# Editing a minibinder against an antibiotic biosynthesis monooxygenase

Our target was a protein from Mucilaginibacter annotated as an antibiotic biosynthesis monooxygenase. The site was a mostly helical patch, with a hydrophobic middle and charged residues around its rim.

Here is the target sequence, which may be one domain of the protein: MSISVVASLECRRDAGNVLSAELRKLVIASQKEDGCINCQVYQSQDQPSHFFIEEEWADDAMLKKHRQTRHYKYFTHILPALLNHPADVKVHKRLN

And here is the starting binder, 88 residues long: DEDIEEEIEKLEELIMKLVYYLQKAKKGKLSEKDFKEAQKIFKEIVKIAKKASESGKGEDVETPLELGELIFDKVKKKFEKQKKKEEQ

Backbone model:
């Protein structure tokens, strides 16, 4: 069964454009990885500082490999400088 | 355009070094030497971005430049606050 990762992010008021650009870079790089079934990012229309990441990976091994990539390590390294509080990240098994 | 990819990778390395100094600043442990190193790193980010802009590649480095500015501004503000406390 595939693995679903869902993350909610709330950026600093002055960081929305940078976070949006960094998220787009992350999506492009992630979509090229073996085992990436889906990778989408969203920005709230009502609250532009709120972002949502939706990923689906073929299995645990592919998710672990993703987390070892340069693009993932860079993104997670810079992310705390852009957020008001830690990202809310949840990992799920897809049931259907 | 391999040259711009190399410059972007260099910018990302410099940004990660700035994040290191931001973490020290958040803990109130940024020395004056550390701050000068962070400042040199930020100046190099600006230099690389400016060179890319003069070559017509400004859009490619806009995000790294903005990110560097955001991080260094935080480092500077926390360092100034730390120095005020040390003067008391």
């Amino acid at each position: 069964m595939s693995i679903s990762v869902v993350a909610s992010l709330e950026c600093r008021r002055d960081a929305g454009n940078v976070l949006s650009a960094e998220l787009r870079k992350l999506v492009i790089a992630s979509q090229k990885e073996d085992g990436c079934i889906n990778c989408q990012v969203y920005q709230s229309q009502d609250q532009p500082s709120h972002f949502f990441i939706e990923e689906e990976w073929a299995d645990d091994a592919m998710l672990k490999k993703h987390r070892q990539t340069r693009h993932y390590k860079y993104f997670t390294h810079i992310l705390p400088a852009l957020l008001n509080h830690p990202a809310d990240v949840k990992v799920h098994k897809r049931l259907n | 355009d391999e040259d711009i990819e190399e410059e972007i990778e260099k910018l990302e390395e410099l940004i990660m070094k700035l994040v290191y100094y931001l973490q020290k600043a958040k803990k109130g442990k940024l020395s004056e030497k550390d701050f000068k190193e962070a400042q040199k790193i930020f100046k190099e980010i600006v230099k690389i971005a400016k060179k890319a802009s003069e070559s017509g590649k400004g859009e490619d480095v806009e995000t790294p430049l903005e990110l560097g500015e955001l991080i260094f501004d935080k480092v500077k503000k926390k360092f100034e606050k730390q120095k005020k406390k040390e003067e008391q």

On the target, picture V18, I78, A81 and L82 in the middle, R12 and D14 on a loop to one side, and K25, Y74 and H77 toward the other. The binder met this surface with helices 1 and 3. Every structure and outcome I describe was computed, and none was measured. Each mutant was made from the best design so far and compared with it, and edits always refer to the binder.

1. We begin with L67Y, in helix 3, where the leucine lay against the target's V18, I78 and L82. The result was a large predicted loss. The mutant could not be placed on the target with confidence, so I have no new contacts to describe. A bulkier ring with a polar tip probably fitted this hydrophobic spot poorly.

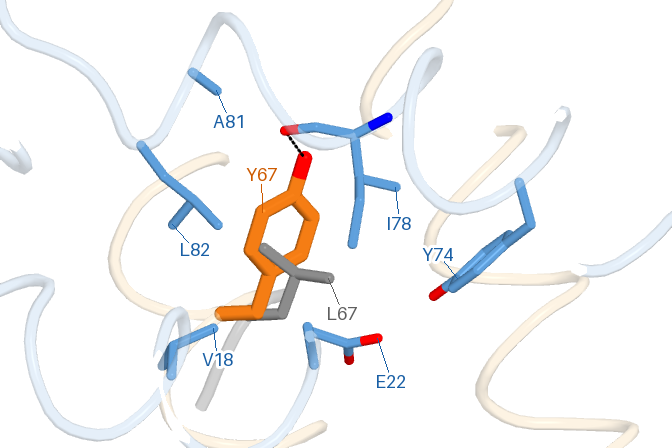
Binder edit L67Y is shown near target V18, I78 and L82, with the old side chain gray, the new one orange and target residues blue. Throughout, dashed lines are the polar contacts of just the one model drawn; the text goes by what most predictions agree on, which may be fewer bonds.

2. Next came E13I/L70K. The glutamate had only grazed the target's R70, while the leucine rested on its D14, A15 and V18. The calculation strongly disfavored the pair, and gave no reliable arrangement of the complex. I suspect the charge placed against the target's nonpolar A15 and V18, although neither edit was tested alone.

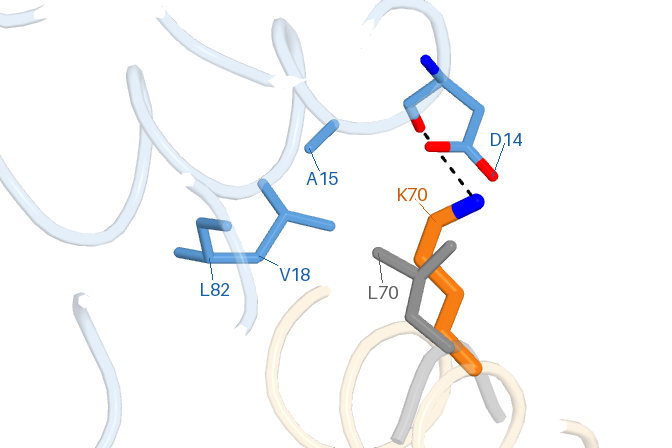
Binder edit L70K is shown with target D14, A15, V18 and L82.

3. E12Y/L22F changed helix 1. The glutamate had formed salt bridges with the target's K25 and R70 and leaned on its Y74, and the leucine had touched its A81. The modelled interaction got weaker. Tyrosine kept the contact with target Y74 but lost the salt bridges. Phenylalanine reached target P80 and A81, and binder K74 gained a hydrogen bond to the backbone of target L83. The lost charge pairing may have outweighed those additions.

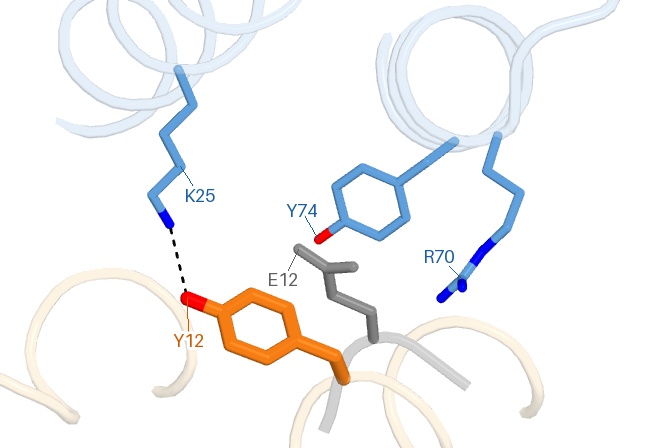
Binder edit E12Y is shown with target K25, R70 and Y74.

4. In I15Y/E66V, the isoleucine of helix 1 had brushed the target's Y74 and I78, and the glutamate of helix 3 had sat against its V18. This pair was expected to hurt badly. Tyrosine settled against target Y74 and valine still met target V18, but binder T63 came away from target A21, and binder L70 from target D14 and V18. That suggests helix 3 was less well seated.

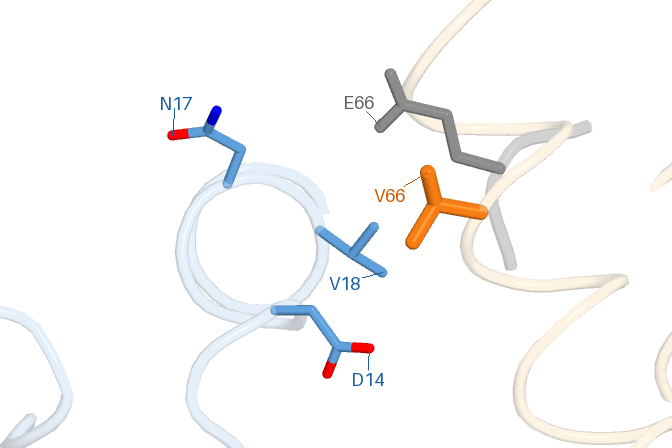
Binder edit E66V is shown with target D14, N17 and V18.

5. Now consider K26N/K74E. The lysine in helix 1 had skimmed the target's P80, and the one in helix 3 had stood near the target's R12, another positive charge. The prediction was essentially unchanged, so the starting binder remained the best design so far. Glutamate made a salt bridge with target R12, while asparagine found no lasting partner. The contacts don't explain why the new bridge brought no net benefit.

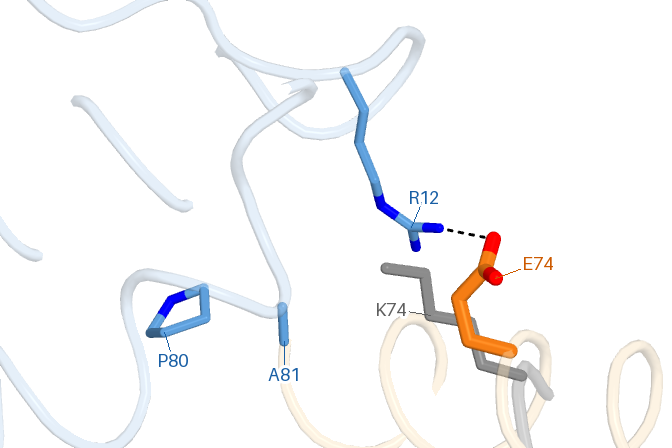
Binder edit K74E is shown with target R12, P80 and A81.

6. E66R/L67M altered neighbors in helix 3. Both old residues had touched the target's V18, and the leucine also met its I78 and L82. Together the edits were predicted to destabilize the complex. Arginine stayed on target V18, while methionine contacted target V18, E22 and I78 but left L82. The branched leucine may have filled that hollow better, though this mutant could not separate the edits.

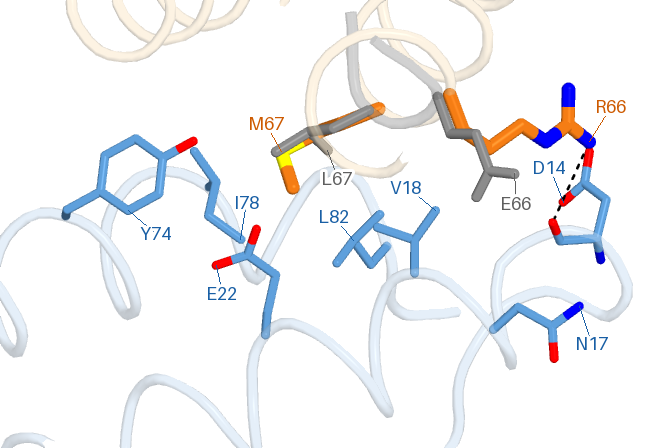
Binder edits E66R/L67M are shown with target V18, E22, I78 and L82.

7. E66P/L67Y replaced the same glutamate on target V18 and the same leucine among target V18, I78 and L82. It came out as a predicted loss. Tyrosine kept the leucine's partners and hydrogen-bonded to the backbone of target I78, while proline hardly reached V18. Meanwhile binder V19 lost target I78, and binder T63 lost target A21 and E22. The large ring may have wedged the surfaces apart, and proline can distort a helix.

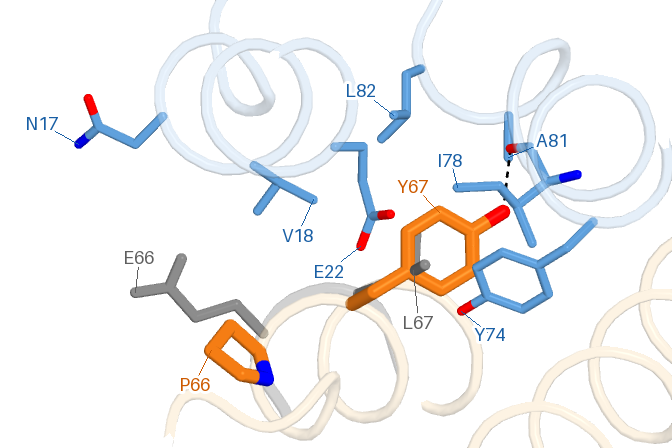
Binder edits E66P/L67Y are shown with target V18, E22, I78 and L82.

8. Back in helix 1, we have M16S/Y20H. The methionine had lain across the target's Y74 and H77, and the tyrosine had no consistent contact. The calculation favored this mutant, and it became the best design so far. Serine made a backbone hydrogen bond with target H77, while histidine remained without a stable partner. A small residue may have let the helix approach H77 more comfortably, but the credit belongs to the pair.

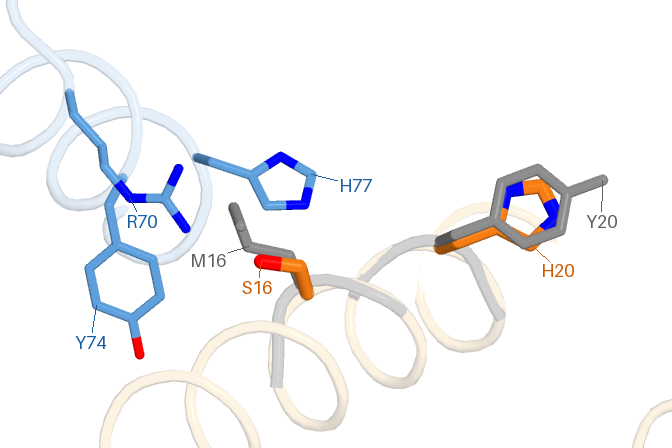
Binder edits M16S/Y20H are shown with target R70, Y74 and H77.

9. On that background came I15M/L22M, also in helix 1. The isoleucine lightly touched the target's Y74 and I78, and the leucine now only just reached its A81. These edits were expected to hurt. The methionines made fuller contact with target Y74 and A81, respectively, so the contacts don't account for the outcome. Ordering such flexible side chains may have carried a cost.

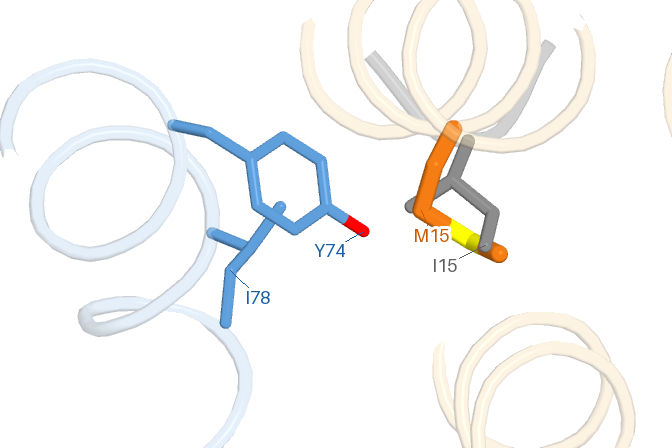
Binder edit I15M is shown with target Y74 and I78.

10. E66R/L70I takes us to helix 3, where the glutamate now only grazed the target's V18 and the leucine lay on its A15 and V18. The modelled interaction got stronger, and both edits were carried forward. Arginine formed a salt bridge with target D14 and rested on V18, while isoleucine met target A15 and L82. Binder T63 also gained target V18, and binder K74 touched target A81 and hydrogen-bonded to its backbone. Recall that E66R made no such bridge in mutant 6, so its value probably depended on its neighbors.

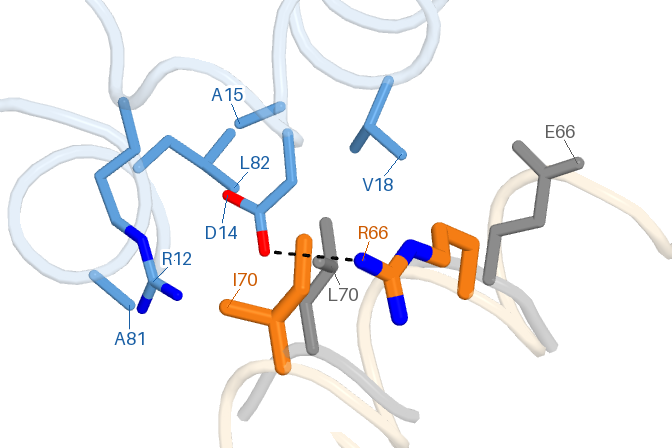
Binder edits E66R/L70I are shown with target D14, A15, V18 and L82.

11. E12D/L22G shortened side chains in helix 1. The glutamate had paired with the target's K25 and leaned on its Y74, and the leucine had skimmed its A81. The mutant was disfavored by the calculation. Aspartate kept target Y74 but seemed too short to bridge to K25, and glycine made no lasting contact. Binder I70 also lost target L82, and binder K74 lost its packing on target R12 and its hydrogen bond to A81. Glycine may have loosened the helix as well.

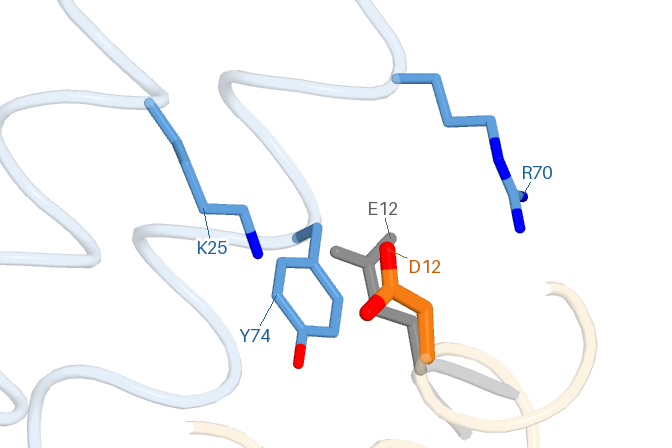
Binder edit E12D is shown with target K25, R70 and Y74.

12. E12L changed only that glutamate, the partner of target K25 and Y74. It was predicted to destabilize the complex greatly, and no trustworthy placement of the binder emerged. Because this edit stood alone, it is good evidence that the glutamate mattered, most likely because leucine cannot pair with a lysine's charge.

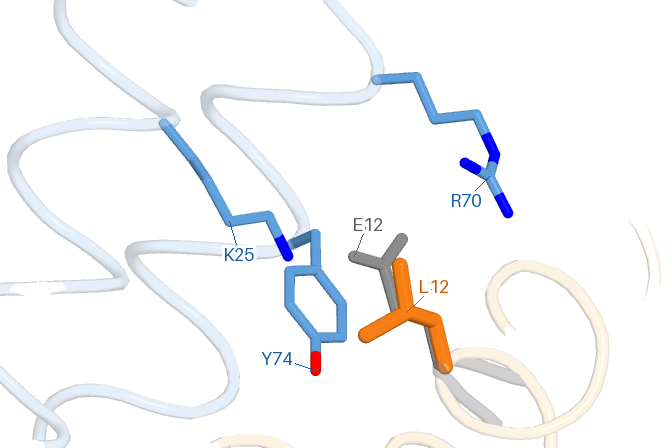
Binder edit E12L, laid onto the earlier design's pose, is shown with target K25, R70 and Y74.

13. E12Q/L22Q put glutamine in place of the glutamate at target K25 and Y74, and of the leucine at the edge of target A81. Here we saw a predicted loss. Binder Q12 still touched target Y74 but had no salt bridge, and binder Q22 held on to nothing consistently. Glutamine has nearly the shape of glutamate, which points to the missing charge, although losing the leucine may have contributed.

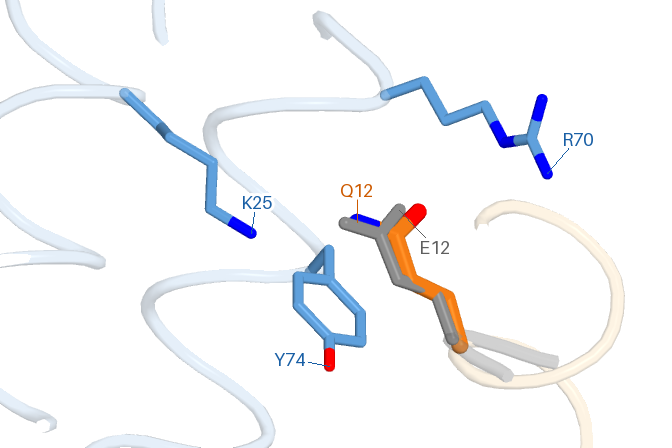
Binder edit E12Q is shown with target K25, R70 and Y74.

14. With K74Q we return to the lysine in helix 3, which lay against the target's R12 and A81 and hydrogen-bonded to the A81 backbone. This was a predicted gain, giving a new best design so far. Glutamine kept the hydrogen bond and the R12 contact, while binder L22 settled onto target A81 and binder I70 onto target V18. Relief of charge repulsion may be only part of the reason, since glutamate also removed it in mutant 5, on an earlier background and alongside K26N. Glutamine's advantage was plausibly that it could still donate a hydrogen bond.

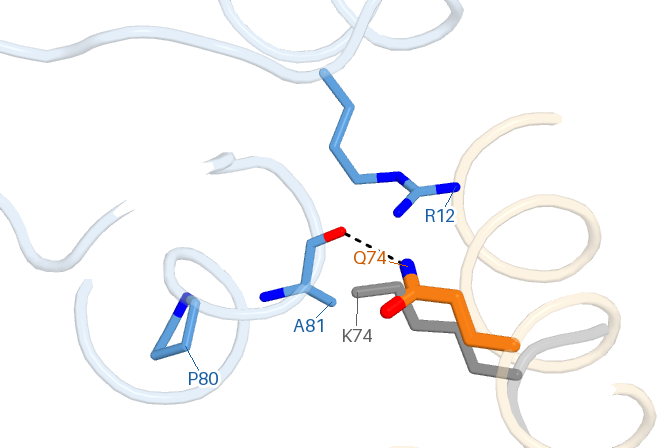
Binder edit K74Q is shown with target R12, P80 and A81.

15. I15Y, by itself, replaced the helix 1 isoleucine that brushed the target's Y74 and I78. The modelled interaction weakened. Tyrosine pressed on target Y74, and binder L67 traded target I78 for E22. Binder L22 lost target A81, and binder T63 lost target A21. As with methionine here, closer contact with Y74 came with a poorer prediction, perhaps because a longer side chain displaced the binder.

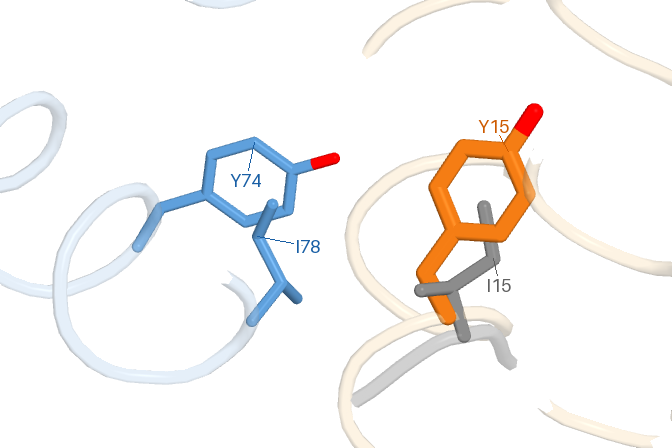
Binder edit I15Y is shown with target Y74 and I78.

16. Q23N trimmed a glutamine in helix 1 that had only just reached the target's H77. The calculation found little difference, and the edit was not kept. Asparagine had no persistent contact, which suggests that this peripheral touch contributed little.

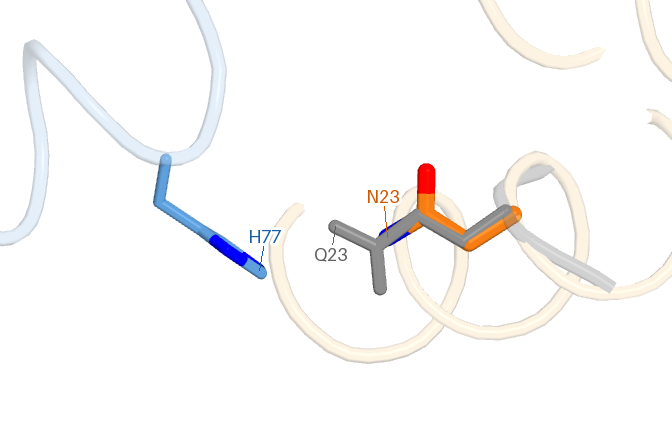
Binder edit Q23N is shown with target H77.

The best design overall therefore carried M16S/Y20H/E66R/L70I/K74Q. It showed a large predicted gain over the start, and its interface was modelled with confidence.

Here is its sequence: DEDIEEEIEKLEELISKLVHYLQKAKKGKLSEKDFKEAQKIFKEIVKIAKKASESGKGEDVETPLRLGEIIFDQVKKKFEKQKKKEEQ

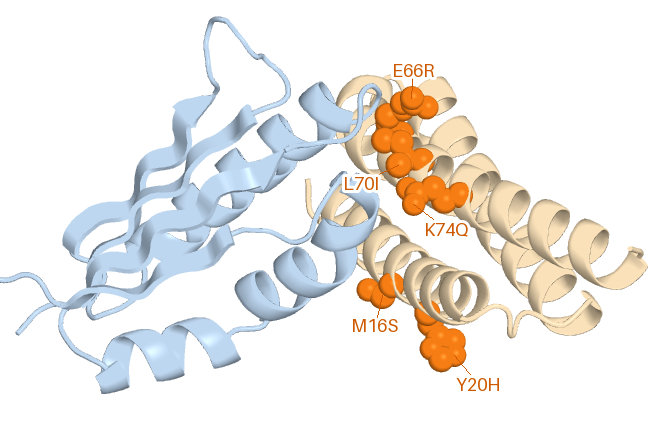
The whole final complex is shown with the target pale blue, the binder pale orange and the side chains of M16S/Y20H/E66R/L70I/K74Q as orange spheres.

So what does this target want from a binder? In the middle, the predictions favored branched hydrophobic side chains of moderate size. Binder L67 sat on target V18, I78 and L82, and binder I70 on target D14, A15, V18 and L82. Around them, binder V19 met target H77 and I78, binder L22 and I71 covered target A81, and binder T63 touched target A21, although V19, T63 and I71 were never varied.

At the rim, the predictions favored matched polar partners: glutamate at binder position 12 for target K25, and a neutral hydrogen-bond donor at 74, beside target R12 and the A81 backbone. They also favored a small serine at 16 facing target H77, and arginine at 66 facing target D14, though these succeeded only together with Y20H and L70I, respectively.

The predictions argued against removing or shortening the acidic side chain at binder position 12, and against tyrosine at 15 or 67. With less certainty, because the edits came in pairs, they also disfavored methionine at 15 or 67, lysine at 70, valine or proline at 66, and replacing the leucine at 22.